# Reshaping a minibinder for a cyanobacterial plasmid stabilization protein

The starting design is a helical, 68-residue minibinder that rests helices 1, 2 and 4 against the strands and loops of a plasmid stabilization system protein from Cyanobacteriota. All structures and effects on binding described here are computed, not measured.

The target, possibly one domain of the full protein: MRVTFQKAALDDIRNQKGGVPQQFRQPLREFLRSLVFVGQGMHCTSEKYTDLYFIKFKHWYVMYRAVSDQHIDVVAVQYNYGQFP

The starting binder: SKLIEEFIKLARQLNESEDQKEDKRLFEKLKKIIELLKKAGVSKEEVKEKLKDYPGEALVQDMIYYNQ

From helix 1, Leu14 and Asn15 make backbone hydrogen bonds to target Lys56. Helix 2 lays Phe27 along the target loop from Met42 to Cys44. Helix 4 sets Leu59, Met63 and Tyr66 on a largely hydrophobic surface that includes target Leu52, Phe54 and Tyr61.

Each variant is compared with its parent, the best design so far. Residues belong to the binder unless marked as the target's.

## Met63→Leu and Asn67→Ser

Met63 rests against target Phe54 and Tyr61, while Asn67 grazes target Lys48. What happens when both are shortened?

Result: The variant ranks far lower, and the calculation cannot place it reliably. Branched leucine may fit the aromatic pair less well than flexible methionine, though serine could share the blame.

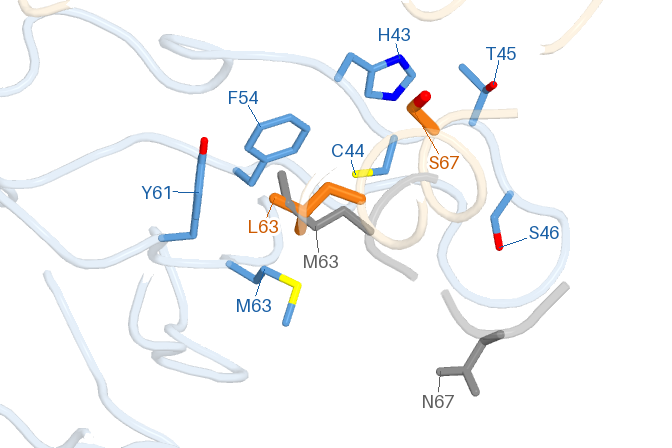
Met63→Leu and Asn67→Ser near target Phe54, Tyr61 and Ser46, with old side chains gray, new ones orange and target residues blue. Throughout, dashed lines are the polar contacts of just the one model drawn; the text goes by what most predictions agree on, which may be fewer bonds.

## Asp23→Asn and Lys31→Gln

Asp23 touches target Met42 and forms a salt bridge with target Lys56. Lys31 hydrogen-bonds to the backbone of target His43. How do neutral amides compare with these charges?

Result: The pair is favored by the calculation and becomes the parent. Asn23 keeps the methionine contact but gives up the salt bridge, and Tyr66 loses a backbone hydrogen bond to target Ser46. Gln31 bonds to the backbones of target His43 and Thr45 and touches target Cys44. An amide can both donate and accept hydrogen bonds, which may suit this loop.

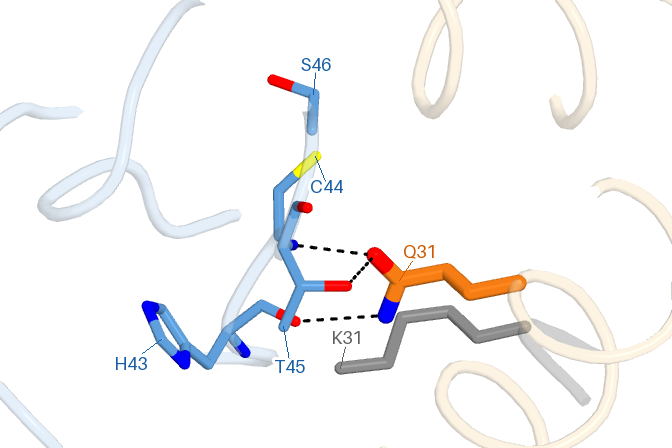
Lys31→Gln beside target His43, Cys44 and Thr45.

## Asn15→Ser and Lys38→Asn

Asn15 hydrogen-bonds to target Tyr61, touches target Gly82, and bonds through its backbone to target Lys56 and Asn80. Lys38 has no consistent partner. What do smaller polar residues do here?

Result: This is a much poorer predicted binder, with no dependable placement. Serine may be too short to maintain asparagine's network, making position 15 the likelier cause.

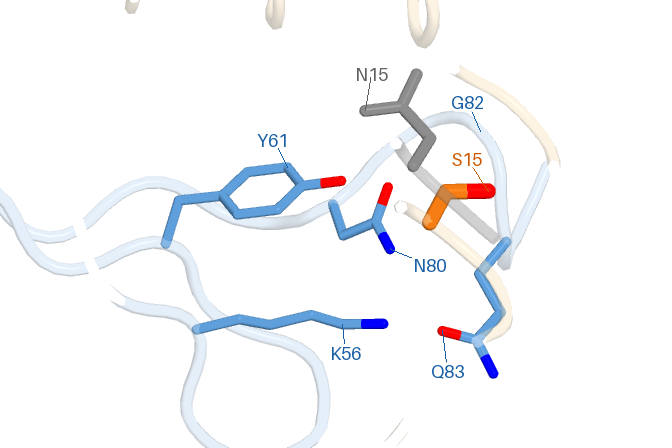
Asn15→Ser among target Lys56, Tyr61 and Asn80.

## Gln31→Lys and Tyr66→Phe

Gln31 holds the target loop from His43 to Thr45, and Tyr66 lies against the target's Leu52 and Met63. What follows from restoring lysine and removing the tyrosine hydroxyl?

Result: The variant comes out far behind in the prediction. Lys31 bonds only to target His43, and Phe66 touches only target Met63. Both sites lose contacts, so either may contribute.

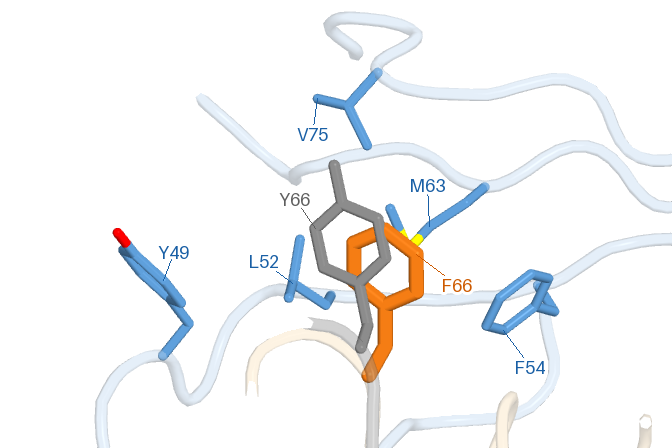
Tyr66→Phe near target Leu52 and Met63.

## Glu16→Lys and Gln31→Lys

Glu16 only brushes target Lys56 and Gln83, whereas Gln31 bonds to target His43 and Thr45. How does lysine fare at both positions?

Result: The combination ranks lower. Lys16 reaches target Pro85 and binder Met63 gains target Met63, but Lys31 loses target Cys44 and Thr45. Lys24 and Leu59 also slip off target Met42 and Tyr81, respectively. Two setbacks sharing Gln31→Lys suggest that the glutamine matters.

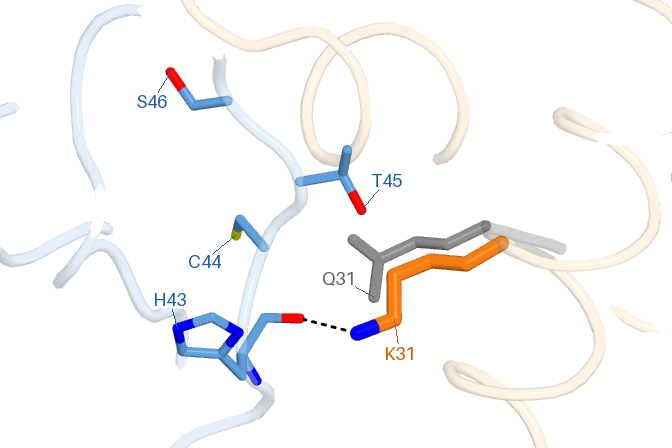
Gln31→Lys along the target loop from His43 to Ser46.

## Tyr66→Met and Gln68→Ala

Tyr66 contacts the target's Leu52 and Met63, while the terminal Gln68 has no stable contact. Does swapping the ring for a flexible chain and trimming the tail make a difference?

Result: The pair is predicted to be neutral, and the parent stays. Met66 keeps target Met63, and Ala68 remains unengaged. A ring at position 66 appears dispensable in this parent, perhaps because methionine can adapt to the surface.

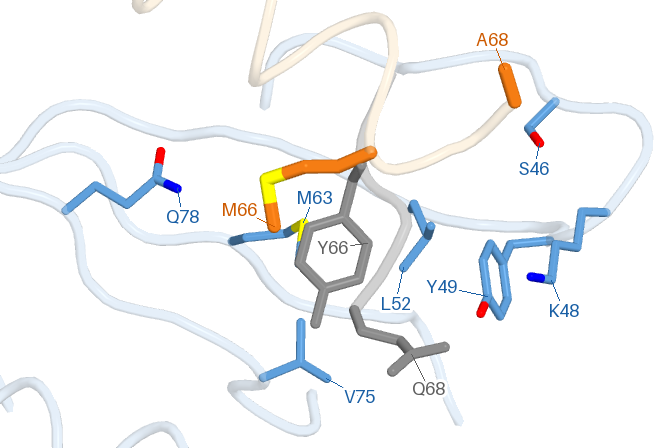
Tyr66→Met and Gln68→Ala with target Ser46, Leu52 and Met63.

## Leu14→Gln and Glu16→Val

Leu14 sits against target Met42, with backbone hydrogen bonds to target Lys56 and Tyr61. Glu16 skims target Lys56 and Gln83. What if the first turns polar and the second hydrophobic?

Result: The calculation strongly disfavors the variant and finds no convincing arrangement of the complex. A polar amide plausibly makes a poor substitute for leucine beside methionine, although valine's effect is not separated.

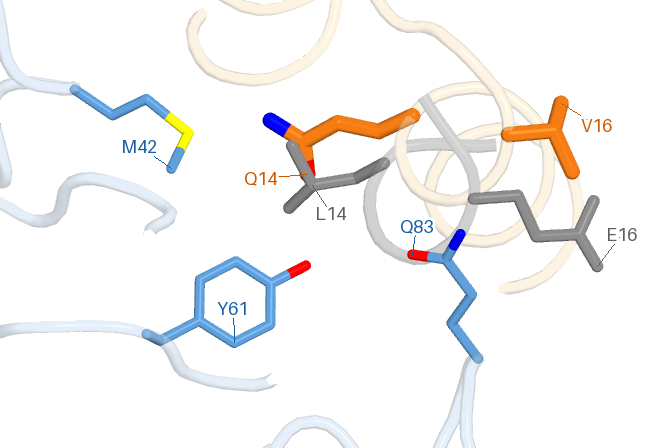
Leu14→Gln and Glu16→Val overlaid on the parent's pose, near target Met42, Tyr61 and Gln83.

## Lys38→Ile and Met63→Leu

Lys38 makes no lasting contact, and Met63 meets target Phe54 and Tyr61. How does leucine at 63 behave with a different companion change?

Result: It ranks far lower, again without a reliable binding mode. Leucine is common to both variants, strengthening the inference that this aromatic patch needs a particular shape as well as hydrophobicity.

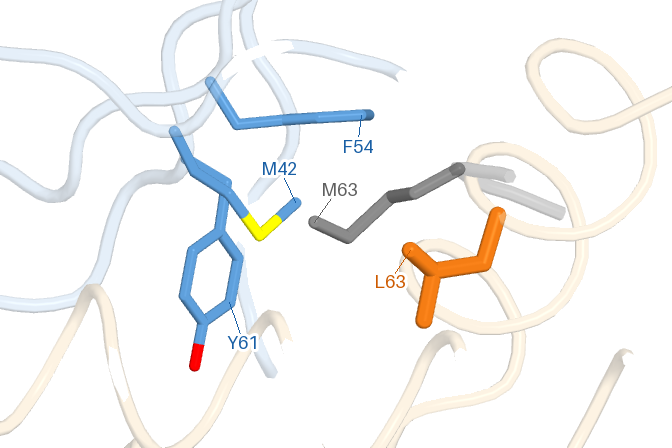
Met63→Leu beside target Met42, Phe54 and Tyr61.

## Lys24→Glu and Gln31→Asn

Lys24 bonds to the backbone of target Gly39 and leans on target Met42. Gln31 spans target His43 to Thr45. What do a reversed charge and a shorter amide bring?

Result: They are predicted to be strongly deleterious. The binder sits differently, with Glu24 disengaged and Asn31 meeting target Met42 and the backbone of target Gly41. Asparagine may lack the reach for the original bonds, and glutamate cannot donate a hydrogen bond to a backbone carbonyl.

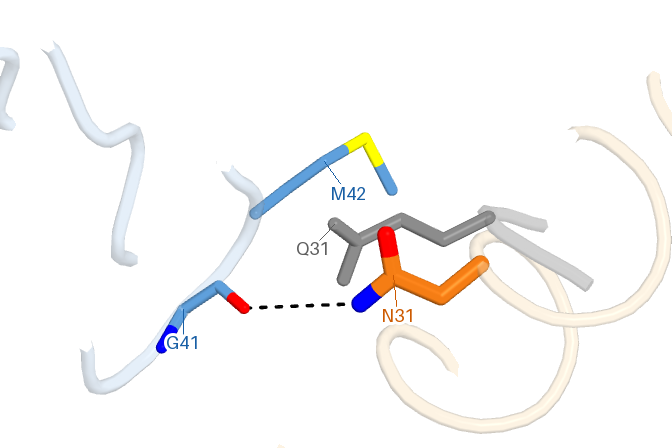
Gln31→Asn near target Gly41 and Met42, with the parent overlaid on the new pose.

## Glu18→Asp and Gly56→Tyr

Glu18 lightly touches target Gln83, and Gly56 just reaches target Tyr81 and Gly82. How are a shorter acid and a large ring received?

Result: The variant falls far behind in the prediction, with no well-defined docking position. Tyrosine may crowd the target loop where glycine leaves room, though aspartate could also matter.

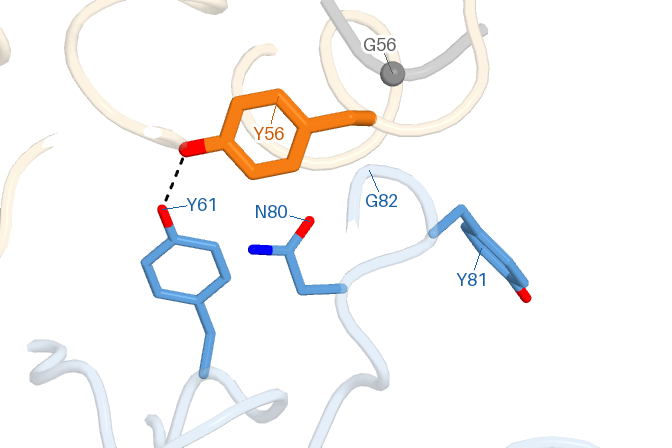
Gly56→Tyr near target Asn80, Tyr81 and Gly82.

## Lys24→Val and Tyr65→Phe

Lys24 contacts target Gly39 and Met42, while Tyr65 has no regular partner. What is the effect of making both more hydrophobic?

Result: This is a better predicted binder, and both changes are carried forward. Val24 drops the bond to target Gly39 but stays against target Met42, a reasonable match for a small nonpolar group. Asn67 now engages target Cys44 and Ser46, so the benefit may come partly from helix 4 settling differently. Neither change can be credited alone.

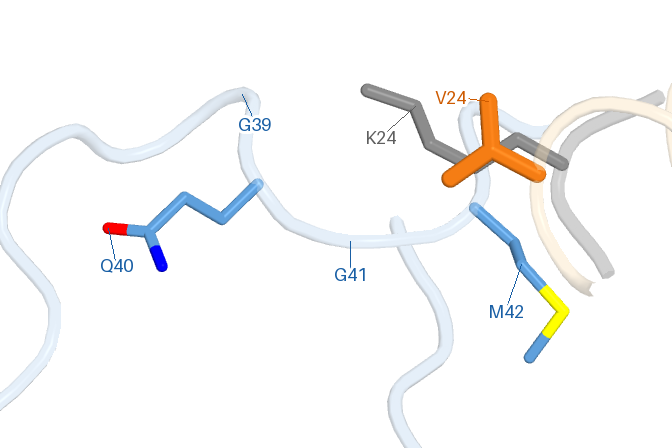
Lys24→Val beside target Gly39 and Met42.

## Glu16→Lys and Asp19→Ser

Glu16 sits at the fringe of target Lys56 and Gln83, and Asp19 occupies a loop without a persistent contact. What does replacing both acids do?

Result: The variant comes out ahead in the prediction and is the new parent. Lys16 lies against target Pro85, probably using its hydrocarbon stem, while Ser19 stays free. This suggests that the earlier setback involving Lys16 owes more to losing Gln31, though the present gain could come from either change.

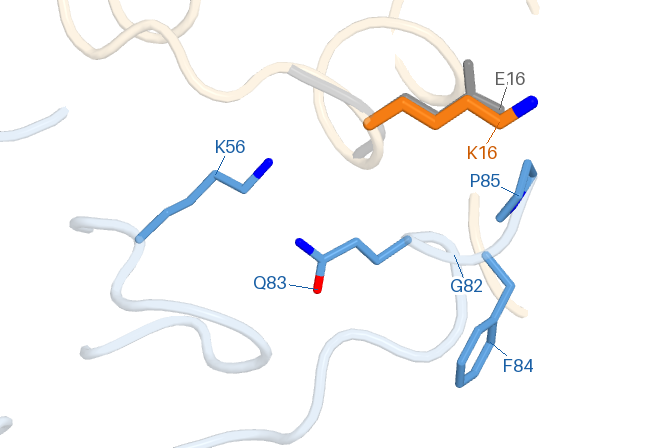
Glu16→Lys near target Lys56, Gln83 and Pro85.

## Val24→Thr and Tyr66→Leu

Val24 touches target Met42, and Tyr66 now covers the target's Tyr49, Leu52 and Met63. How do threonine and leucine compare?

Result: The pair ranks much lower. Thr24 only grazes target Gly41 and Met42, and Leu66 has no stable contact. Gln20 loses its hold on target Ile55 and Lys56, and Asn67 its bond to target Cys44. Leucine may lack the reach of tyrosine or methionine, while threonine brings a hydroxyl to a nonpolar contact.

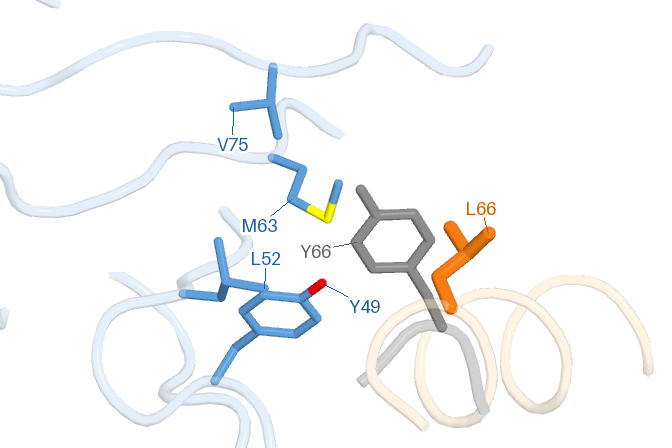
Tyr66→Leu with target Tyr49, Leu52 and Met63.

## Leu14→Ile and Asn23→His

Leu14 and Asn23 both rest on target Met42, and Leu14's backbone bonds to target Lys56. What comes of moving a branch point and introducing a ring?

Result: The variant is heavily disfavored by the calculation. Ile14 shifts to target Tyr61 and His23 to target Lys56. Glu18, Leu59 and Met63 gain contacts, while Asn15, Phe27 and Gln31 lose some. The gains apparently cannot offset the loss of packing around target Met42 and its loop.

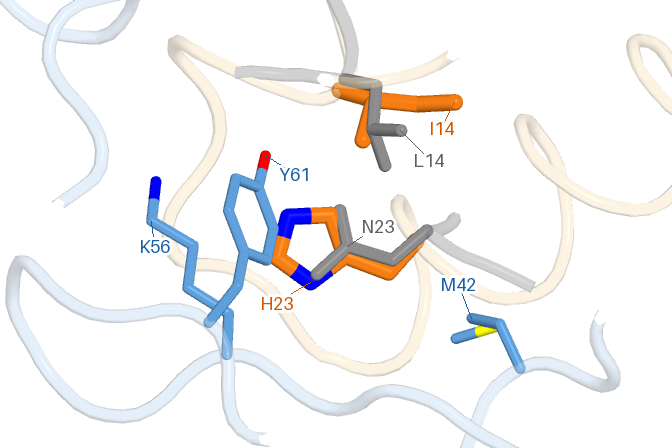
Leu14→Ile and Asn23→His around target Met42, Lys56 and Tyr61.

## Val24→Ile and Gly56→Leu

Val24 meets target Met42, and Gly56 lies at the edge of target Tyr81 and Gly82. What does extra hydrophobic bulk do?

Result: It yields a far poorer predicted binder whose position is uncertain. A second setback with a large residue at 56 hints at limited space there, although isoleucine may contribute.

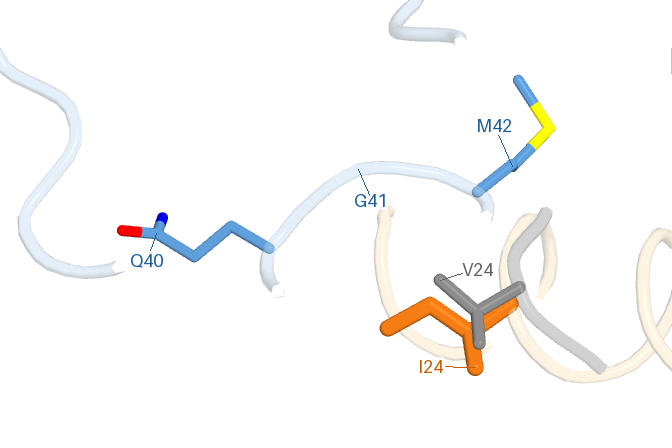
Val24→Ile overlaid on the parent's pose, beside target Gln40, Gly41 and Met42.

## Gln20→Gly and Asn67→His

Gln20 touches target Ile55 and bonds to the backbone of target Lys56. Asn67 hydrogen-bonds along the target loop from Cys44 to Tyr49 and touches target Leu52. What happens when these amides are replaced?

Result: The changes are predicted to be highly deleterious. Gly20 disengages, His67 keeps only target Leu52, and Asn15 and Tyr66 lose some packing. Glycine has no side chain to offer and may loosen helix 2, while histidine probably fits the loop less neatly than asparagine.

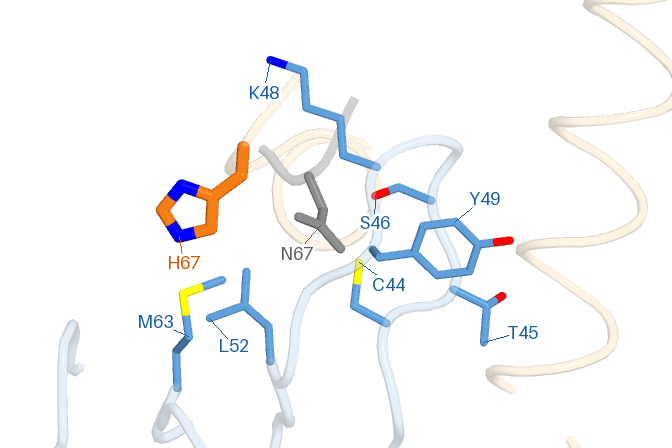
Asn67→His beside target Cys44, Ser46, Tyr49 and Leu52.

## Leu14→Val and Gln20→Tyr

Leu14 contacts target Met42, Gln20 contacts target Ile55, and both hydrogen-bond with target Lys56. How does shrinking one and enlarging the other play out?

Result: The variant ranks far lower and cannot be positioned with confidence. Valine may fall short of the methionine, and tyrosine may not reproduce glutamine's bond. Each replacement of Leu14 has accompanied a large predicted loss, though always alongside another change.

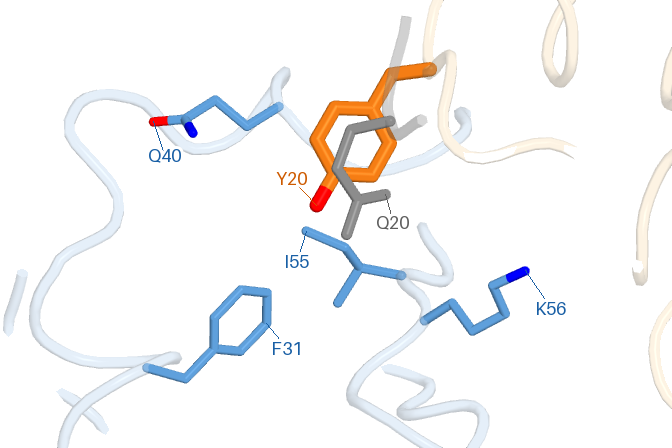
Gln20→Tyr near target Ile55 and Lys56.

## Lys16→Glu and Met63→His

Lys16 rests on target Pro85, and Met63 on target Phe54 and Tyr61. What if glutamate returns and a polar ring faces the aromatic pair?

Result: The calculation strongly disfavors this pair, giving no trustworthy placement. Earlier parents dock with Glu16, so histidine is the likelier cause, perhaps being too polar and rigid for this patch.

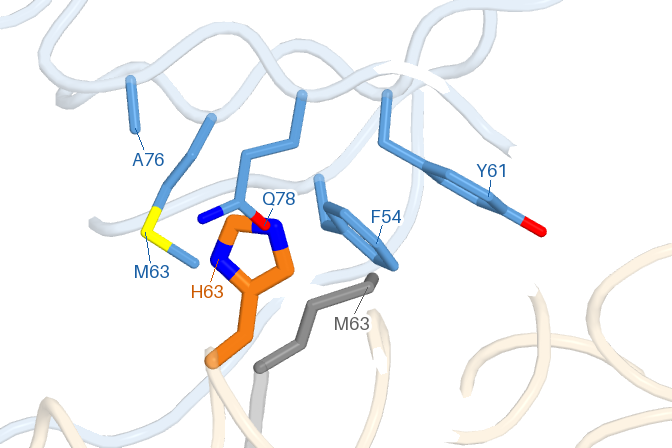
Met63→His beside target Phe54 and Tyr61.

## What this target wants from a binder

The best design carries Glu16→Lys, Asp19→Ser, Asp23→Asn, Lys24→Val, Lys31→Gln and Tyr65→Phe. It ranks far higher than the start, and its interface is predicted with confidence.

Its sequence: SKLIEEFIKLARQLNKSESQKENVRLFEKLQKIIELLKKAGVSKEEVKEKLKDYPGEALVQDMIFYNQ

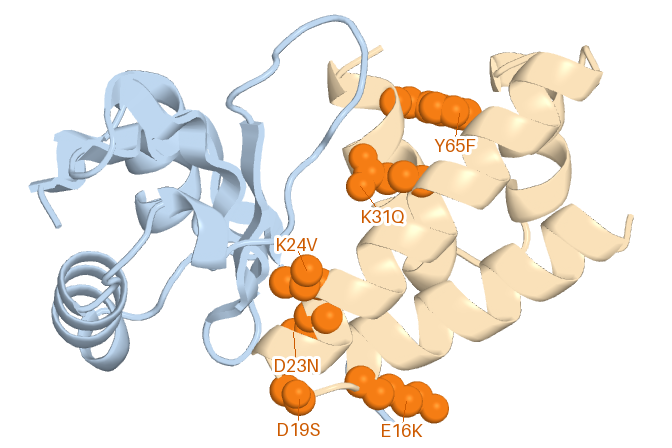
The final complex, with the target pale blue, the binder pale orange and side chains that differ from the start as orange spheres.

The predictions favor closely fitted hydrophobic packing. Leu14, Val24 and Phe27 gather around target Met42, joined by neutral Asn23. Flexible Met63 covers target Phe54 and Tyr61, with Leu59 alongside. Position 66 seems to need reach toward target Met63: tyrosine serves, and methionine is tolerated in an earlier parent.

Around that core, the predictions favor amides. Asn15 bonds to target Tyr61, Gln20 to the backbone of target Lys56, and Gln31 and Asn67 to the backbone of the target loop from His43 to Tyr49. At the edge, long-chained Lys16 reaches target Pro85.

Because the changes come in pairs, lessons about single positions remain inferences. The predictions argue against bulk at 56, leucine or histidine at 63, lysine or asparagine at 31, and replacing Leu14, Asn15, Gln20 or Asn67. Glutamate or threonine at 24 and leucine or phenylalanine at 66 are also suspect. On this surface, even a conservative swap deserves a check of its length and branching.